A nanobody against a streptococcal DegV family protein

The target is a DegV family protein from Streptococcus, possibly a single domain of it. The site is a largely helical surface, rich in glutamate and bordered by strand and loop residues. No experiment underlies what follows: structures and binding outcomes alike are computed predictions.

Target sequence: MTKNKIVTDSSITIEPQVVEDLEITIVPLSVMVDGVVYSDADLKEGEFLHLMQSSKNLPKTSQPPVGVFAEIFETLGETADKIISIHMSHALSGTVEAARQGATLANVDVTVIDSSFTDQALKFQVVEAAKLAKEGADF

Starting nanobody: DVQLVESGGGVVQPGGSLRLSCVASGYTVGAYGDGWYRQAPGKEREKVAHIMRVGILDYADSAKGRFTISRDESKNTVYLQMNSLRPEDTAAYYCRAFNIDVRVEYWGQGTLVTVSS

Here is the predicted structure of the unmutated complex.
């Protein structure tokens, strides 16, 4: 039976229960506020709001480092036959390109997909891929 | 020198709980990927849980919903909270640190967990 794992980035708008139920891995984007860079994963509930309220400038997001993708792909690949990594449009971010570079560094079978979207449209693609993976579909 | 020392194993009844600890030295917890693996008699070693440098968690299907991996950087320790234990969880449990930058892994000596009535 083929075991496929689904990866996406934190630009997706998706319910936490769906992420848990479908076993989706979300790669955190980097967030910059007033010149200080944070990982989405490091910001606790309410901390981002505090930063926005205390900051003079709007926060910016940036792609995860290539090394973060490499770690994720290698680690998940220990128990997967293939990884499908689906990301927000290249027109919005270098995230999909960083994922492609990370995939070349990891010694696992990774397919990186430019969804051409973000938010809810990204959710549709990711959820469908995750349902197929849970059913044992080959990619 | 990287060293990992597990503790917290023991004998527990089905439905019980145990908390495993892995005290690290030679690196700061969070700088590598950290995880727990187990090996039951007659079986191959298998991943139980892993926490990546970025904080992303990966659980084996057998552990989901019952086990929680965490780390405490102030104590340089990685934990595995095991709840709702079953006889099939009986195994030697090993802590693993993985430095992906040079592709080197480190293992502890293991701690034995026995789940029986």
């Amino acid at each position: 039976m083929t075991k496929n794992k689904i990866v996406t980035d934190s630009s997706i708008t998706i319910e936490p229960q769906v992420v848990e139920d479908l076993e989706i891995t979300i790669v955190p984007l980097s967030v910059m506020v007033d010149g200080v860079v944070y990982s989405d994963a490091d910001l606790k509930e309410g901390e981002f709001l505090h930063l926005m309220q205390s900051s003079k400038n709007l926060p910016k997001t940036s792609q995860p480092p290539v090394g973060v993708f490499a770690e994720i792909f290698e680690t998940l690949g220990e128990t997967a036959d293939k990884i499908i990594s689906i990301h927000m449009s290249h027109a919005l971010s270098g995230t999909v390109e960083a994922a492609r570079q990370g995939a070349t560094l990891a010694n696992v079978d990774v397919t990186v997909i430019d969804s051409s979207f973000t938010d809810q449209a990204l959710k549709f693609q990711v959820v469908e891929a995750a349902k197929l993976a849970k059913e044992g579909a080959d990619f | 020198d990287v060293q990992l020392v597990e503790s917290g194993g023991g004998v527990v009844q089905p439905g019980g709980s145990l908390r495993l600890s892995c005290v690290a030295s030679g690196y700061t917890v969070g700088a590598y990927g950290d995880g727990w693996y187990r090996q039951a008699p007659g079986k191959e070693r298998e991943k139980v849980a892993h926490i990546m440098r970025v904080g992303i968690l990966d659980y084996a299907d057998s552990a989901k919903g019952r086990f929680t991996i965490s780390r405490d950087e102030s104590k340089n320790t990685v934990y595995l909270q095991m709840n709702s234990l079953r006889p099939e969880d009986t195994a030697a449990y090993y802590c693993r640190a993985f430095n992906i930058d040079v592709r080197v892994e480190y293992w502890g000596q293991g701690t034995l967990v026995t789940v029986s009535s």

Numbering is sequential along each chain, without an antibody numbering scheme. The target presents acidic Glu71, Glu74 and Glu78, nonpolar Val68, Ile72 and Leu76, the small polar Thr75, and basic Lys3 and Lys5. Mutations are always in the nanobody, and each mutant is compared with the parent sequence, the best design so far.

Do Asp58Pro, Arg96Lys and Ile100Leu weaken or strengthen the nanobody's grip? They are predicted to weaken it greatly, and no reliable pose emerges. In the parent, Asp58 forms a salt bridge with target Lys5, Arg96 forms one with Glu78, and Ile100 rests against Glu71 and Glu74. Proline cannot pair with lysine and restricts the backbone, a plausible cost, though the other mutations may contribute.

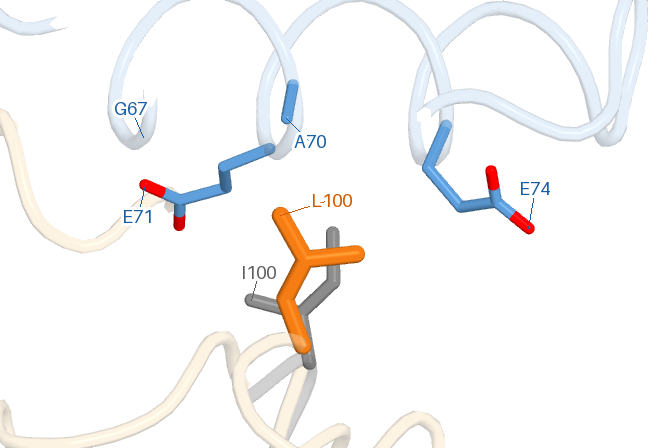
Ile100Leu near target Ala70, Glu71 and Glu74, with the old side chain gray, the new one orange and target residues blue. In every panel, a dashed line is a polar contact in that particular model; the description keeps to bonds found in a majority of the models.

Is Arg53Asn with Arg96His affinity-enhancing, affinity-reducing or neutral? Strongly affinity-reducing, by prediction, with no dependable pose. The parent's arginines pair with target Glu71 and Glu78, respectively. Asparagine and histidine are shorter and largely uncharged, so both salt bridges are probably forfeited.

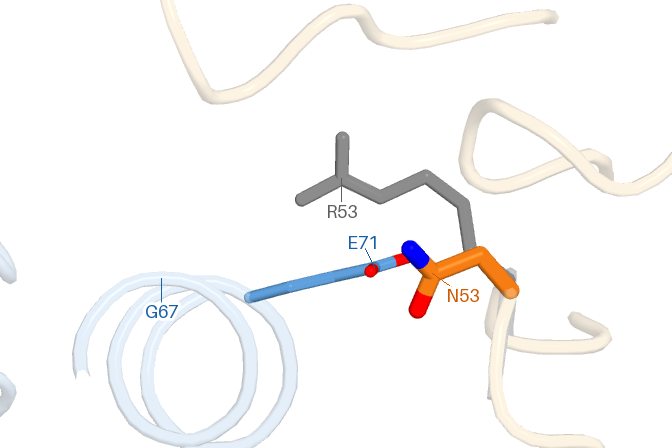
Arg53Asn beside target Gly67 and Glu71.

Which way does affinity move with Arg53Asp, Ile56Tyr and Asp58Glu? Far downward in the model, which cannot place the nanobody with confidence. Aspartate puts a negative charge where Arg53 pairs with target Glu71, suggesting repulsion. Tyrosine may also crowd Thr25 and Ile72, which Ile56 touches, while glutamate lengthens the partner of Lys5.

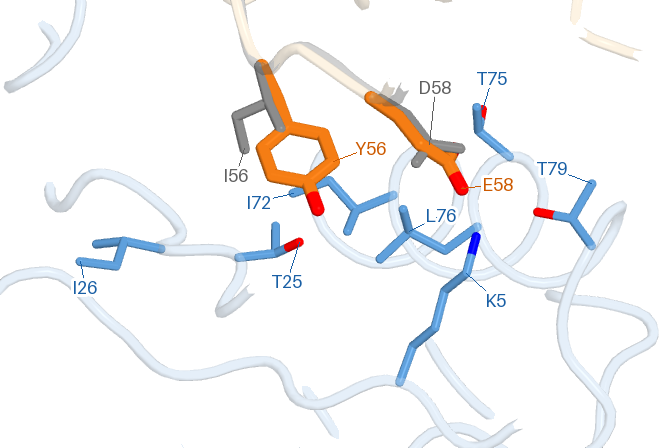
Ile56Tyr and Asp58Glu, overlaid on the parent's pose, near target Lys5, Thr25, Ile72 and Leu76.

Does the nanobody attach better after Val54Ile and Ile100Val? No, it is expected to attach about as before. The larger Ile54 keeps target Val68 and also reaches Ile72, while the smaller Val100 keeps Glu71 but loses Glu74. Gain and loss may cancel, and the parent stays.

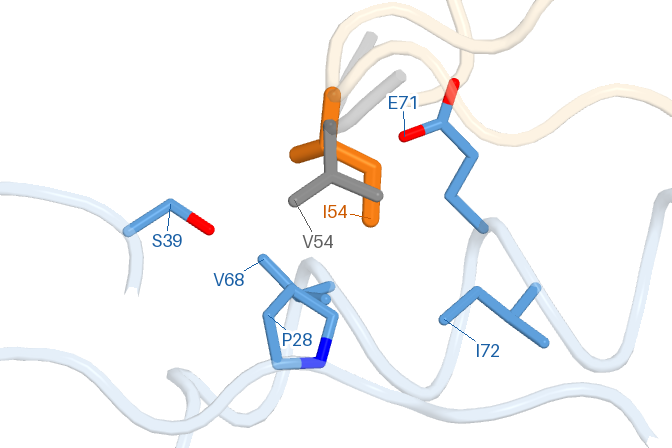
Val54Ile beside target Val68 and Ile72.

Is the grip weaker or stronger with Arg53Leu, Ile56Leu, Phe98Leu and Arg103Ser? Much weaker, the prediction says, and the pose is uncertain. Leucine and serine cannot replace the salt bridges from Arg53 to target Glu71 and from Arg103 to Glu74. That seems costlier than reshaping Ile56 or shrinking Phe98, which only grazes Glu74, but the effects cannot be separated.

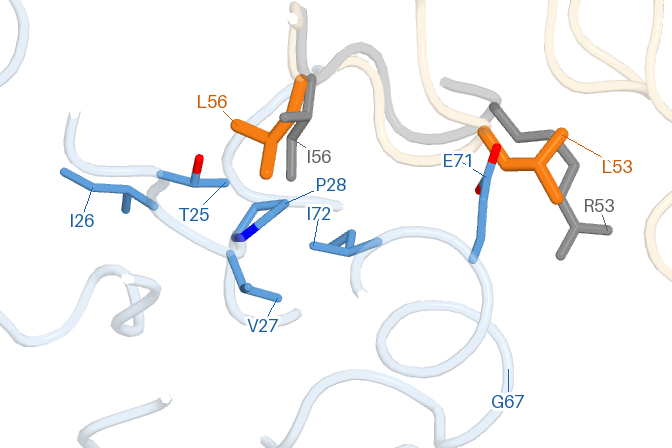
Arg53Leu and Ile56Leu, overlaid on the parent's pose, near target Thr25, Glu71 and Ile72.

How should His50Tyr, Arg53Lys and Phe98Trp be classified? As affinity-enhancing in the model, so this mutant becomes the parent sequence. Tyr50 lies against target Thr75, as histidine does. Lys53 keeps a backbone hydrogen bond and packing with Glu71 but loses the salt bridge. Trp98 presses against Glu74 and Glu78, where phenylalanine makes only slight contact with Glu74. A broad ring can cover the nonpolar stems of glutamates, which may explain the gain.

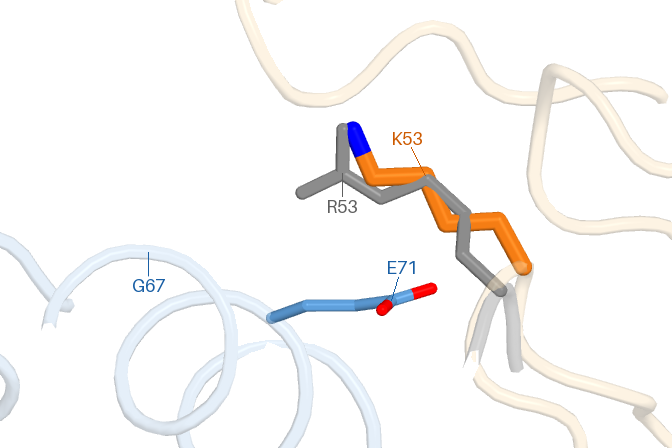
Arg53Lys beside target Gly67 and Glu71.

In which direction do Met52Phe and Ile100Phe take affinity? Upward, as computed, and both are carried forward. Phe52 retains target Glu71, Ile72 and Thr75 while giving up Leu76, and Phe100 adds Ala70 to its contacts with Glu71 and Glu74. Elsewhere, nanobody Tyr37 replaces Lys47 in packing against Glu78, and Lys53 loses its backbone hydrogen bond. The rings may cover the helix more snugly, though neither can be credited alone.

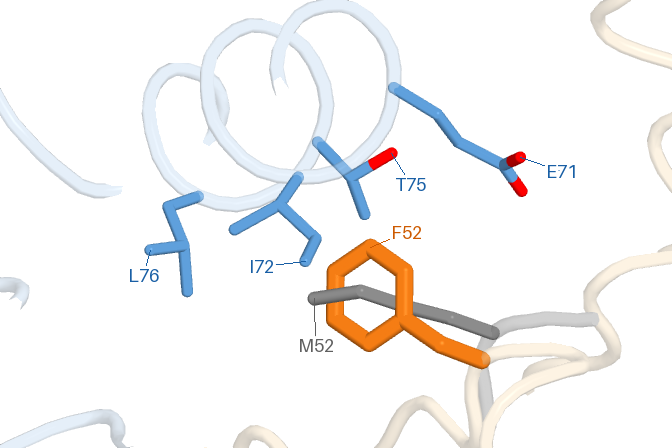
Met52Phe among target Glu71, Ile72, Thr75 and Leu76.

Is attachment better after Tyr50Asn and Phe100Leu? No, it is predicted to be far poorer, without a trustworthy pose. Tyr50 covers target Thr75, and Phe100 spans Ala70, Glu71 and Glu74. Smaller side chains presumably leave that helical surface less well covered.

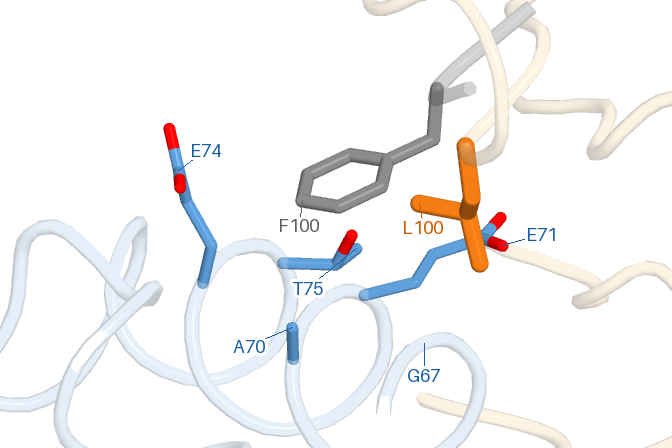
Phe100Leu, overlaid on the parent's pose, near target Ala70, Glu71 and Glu74.

Do Lys53Gln and Leu57Thr loosen or tighten the grip? Neither; the modelled grip is essentially unchanged, and the parent is kept. Lysine and glutamine at position 53 both merely brush target Glu71, and position 57 has no lasting contact either way. Removing a charge that forms no salt bridge appears to cost little.

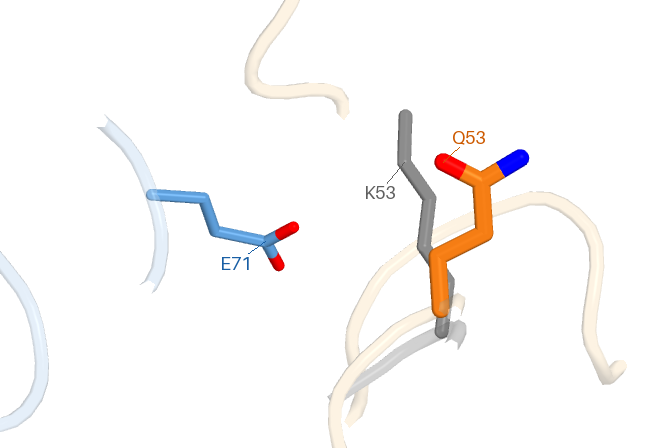
Lys53Gln beside target Glu71.

Does the combination of Phe52Trp, Asp58Gly and Phe100His enhance affinity, reduce it or leave it alone? It sharply reduces predicted affinity and yields no convincing pose. Tryptophan may be too large for Phe52's place against target Glu71, Ile72 and Thr75. Glycine removes the acid that pairs with Lys5, and histidine offers Ala70 a more polar ring. Any of these could matter.

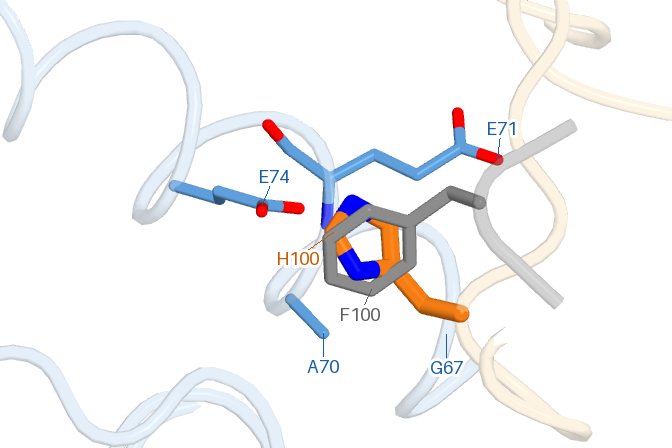
Phe100His near target Ala70, Glu71 and Glu74.

Where does affinity go with Phe52Met and Arg103Glu? Steeply downward, by prediction. Met52 regains target Leu76 but loses Glu71. Arg103 has a salt bridge to Glu74 and a hydrogen bond to the Leu105 backbone, whereas Glu103 makes no steady contact. Since earlier parents accommodate Met52, the charge reversal beside Glu74 is the likelier cause.

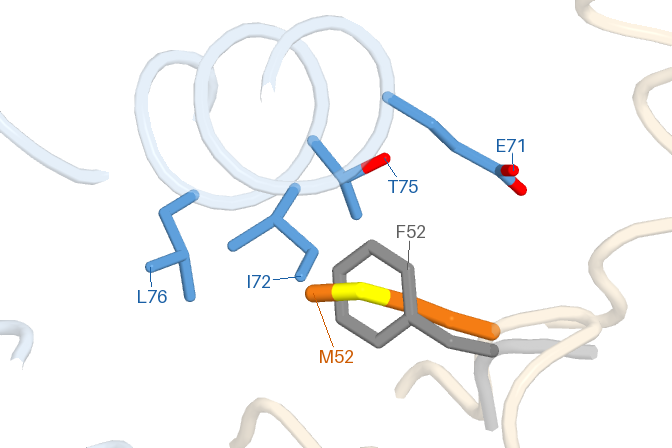
Phe52Met among target Glu71, Ile72, Thr75 and Leu76.

Does the nanobody hold on better with Tyr50Arg, Asp58Arg, Phe100Trp and Arg103Pro? No, it is expected to hold far less well, and its placement is unreliable. Arg58 brings a positive charge to where aspartate pairs with target Lys5, and Pro103 cannot bridge to Glu74. The parent's ring contacts with Thr75 and Ala70 may be disturbed too.

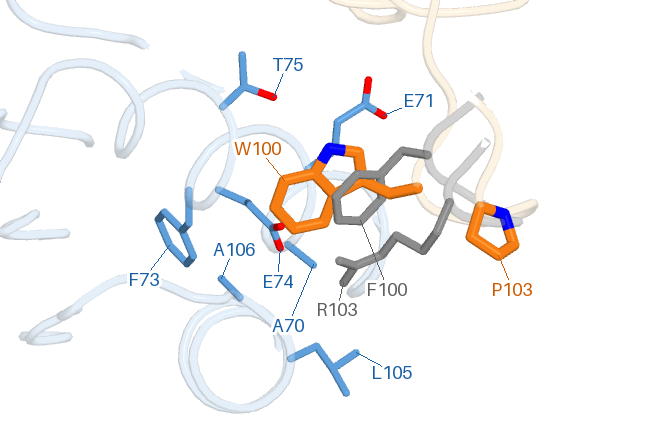
Phe100Trp and Arg103Pro, overlaid on the parent's pose, near target Ala70, Glu74 and Leu105.

Do Asp34Glu, Lys53Arg, Leu57Thr and Phe100Ile weaken or strengthen the grip? They strengthen it in the model, and all four enter the parent sequence. Arg53 restores the salt bridge to target Glu71, and nanobody Tyr50 and Trp98 now also pack against that glutamate. Ile100 keeps Ala70 and Glu71 but releases Glu74, and Arg103 loses its hydrogen bond to Leu105. Positions 34 and 57 have no steady target contact before or after. Closer engagement of Glu71 is a reasonable, though unproven, explanation.

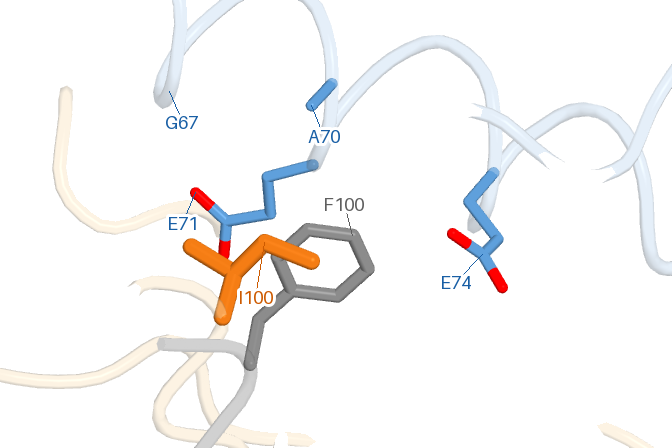
Phe100Ile near target Ala70, Glu71 and Glu74.

What class of mutant do Tyr50Asn and Arg103Glu make? A strongly affinity-reducing one, as computed, with no secure pose. Tyr50 now hydrogen-bonds to target Glu71 and packs against both it and Thr75, a span asparagine probably cannot match. Glu103 again sets an acid where arginine pairs with Glu74.

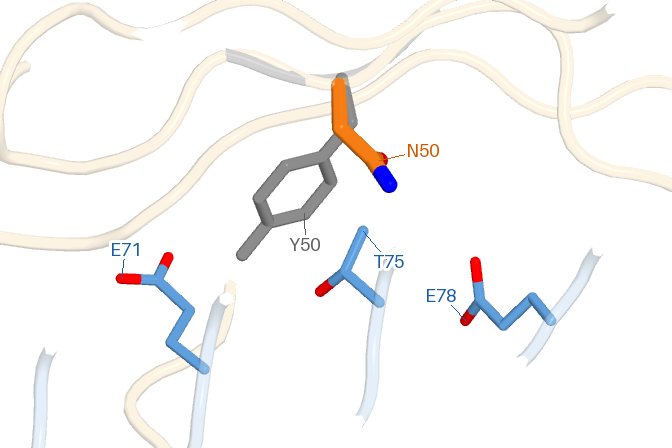
Tyr50Asn, overlaid on the parent's pose, near target Glu71, Thr75 and Glu78.

Which way do Arg53Leu, Arg96Lys and Ile100Thr shift affinity? Downward, according to the prediction. Leu53 has a backbone hydrogen bond to target Glu71 in place of the salt bridge, Thr100 loses Ala70, and nanobody Ile56 slips off Pro28 and Ile72. Lys96 preserves the salt bridge to Glu78, so the cost more likely arises from the other mutations.

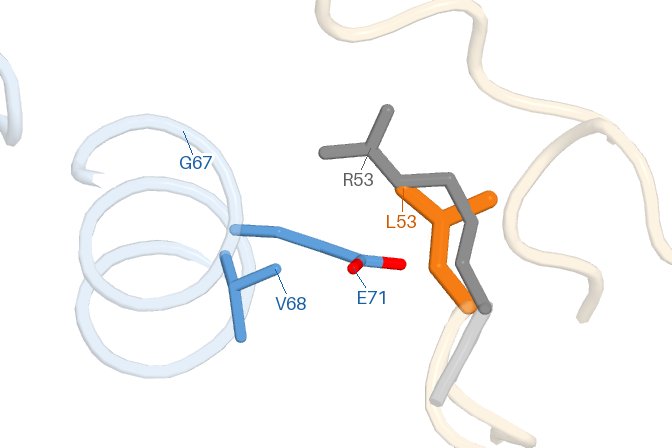
Arg53Leu near target Gly67, Val68 and Glu71.

Is attachment improved by Arg53Asn, Val54Thr, Asp58Asn and Arg96Lys? No, modelled attachment is much worse, and no clear pose is found. The asparagines remove the charges that pair with target Glu71 and Lys5, while threonine brings a hydroxyl to Val54's nonpolar contact with Pro28 and Val68. These costs may add up, even though lysine can still pair with Glu78.

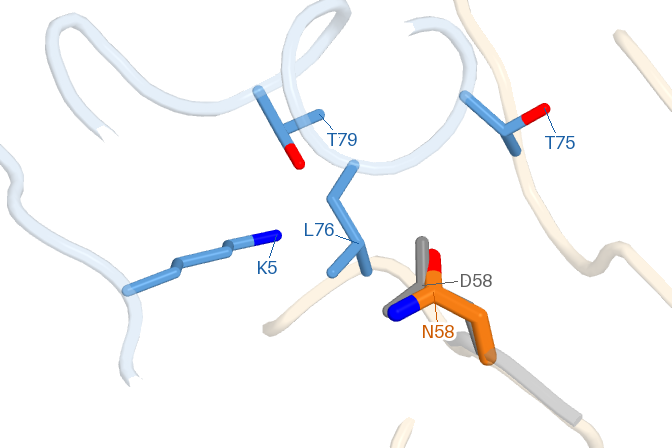
Asp58Asn, overlaid on the parent's pose, near target Lys5 and Leu76.

Does the grip weaken or strengthen with Tyr50His and Ile56Thr? It is predicted to weaken greatly. His50 keeps the hydrogen bond to target Glu71 and the contact with Thr75, but no longer packs against Glu71. Thr56 trades packing on Pro28 and Ile72 for a hydrogen bond to the Ile26 backbone, and nanobody Lys47 loses its salt bridge to Glu78. The new hydrogen bond apparently cannot repay these losses.

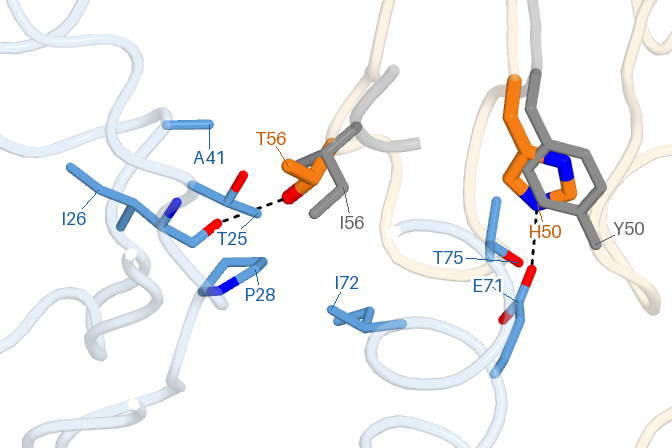
Ile56Thr and Tyr50His near target Ile26, Pro28, Glu71, Ile72 and Thr75.

The best design overall carries Asp34Glu, His50Tyr, Met52Phe, Leu57Thr and Phe98Trp, with Arg53 and Ile100 back as they began. It is predicted to bind far better than the starting nanobody, and its interface is modelled with confidence.

Final nanobody: DVQLVESGGGVVQPGGSLRLSCVASGYTVGAYGEGWYRQAPGKEREKVAYIFRVGITDYADSAKGRFTISRDESKNTVYLQMNSLRPEDTAAYYCRAWNIDVRVEYWGQGTLVTVSS

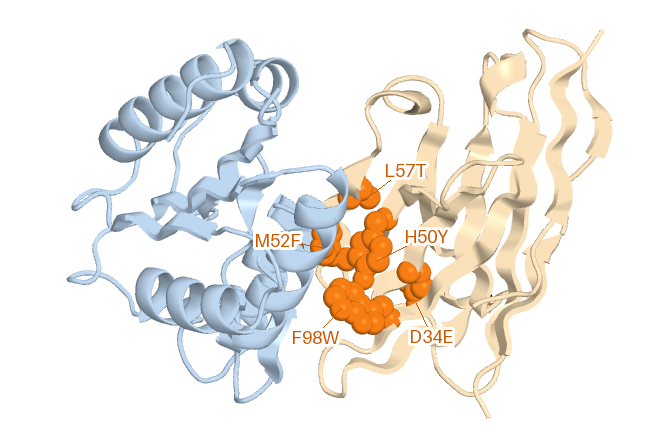
The final complex, with the target pale blue, the nanobody pale orange and side chains that differ from the start as orange spheres.

The predictions favor a binder that matches this target's charges and covers its helix. Nanobody Arg53, Arg103 and Arg96 meet target Glu71, Glu74 and Glu78, with framework Lys47 also pairing with Glu78. At the edge, nanobody Asp58, Asp61 and Lys64 meet target Lys5, Lys3 and Glu23. Aromatic Tyr50, Phe52 and Trp98 cover the surface around target Glu71, Ile72, Glu74 and Thr75. Nonpolar side chains suit nanobody positions 54 and 56, facing target Pro28, Val68 and Ile72, and isoleucine or phenylalanine suits position 100, beside Ala70.

The predictions argue against acids at nanobody positions 53 and 103, replacing Asp58, shrinking Tyr50, and polar residues at 54, 56 or 100. Position 53 has some latitude, since lysine and glutamine are tolerated there. Every mutant combines several mutations, so these preferences are inferences from combinations.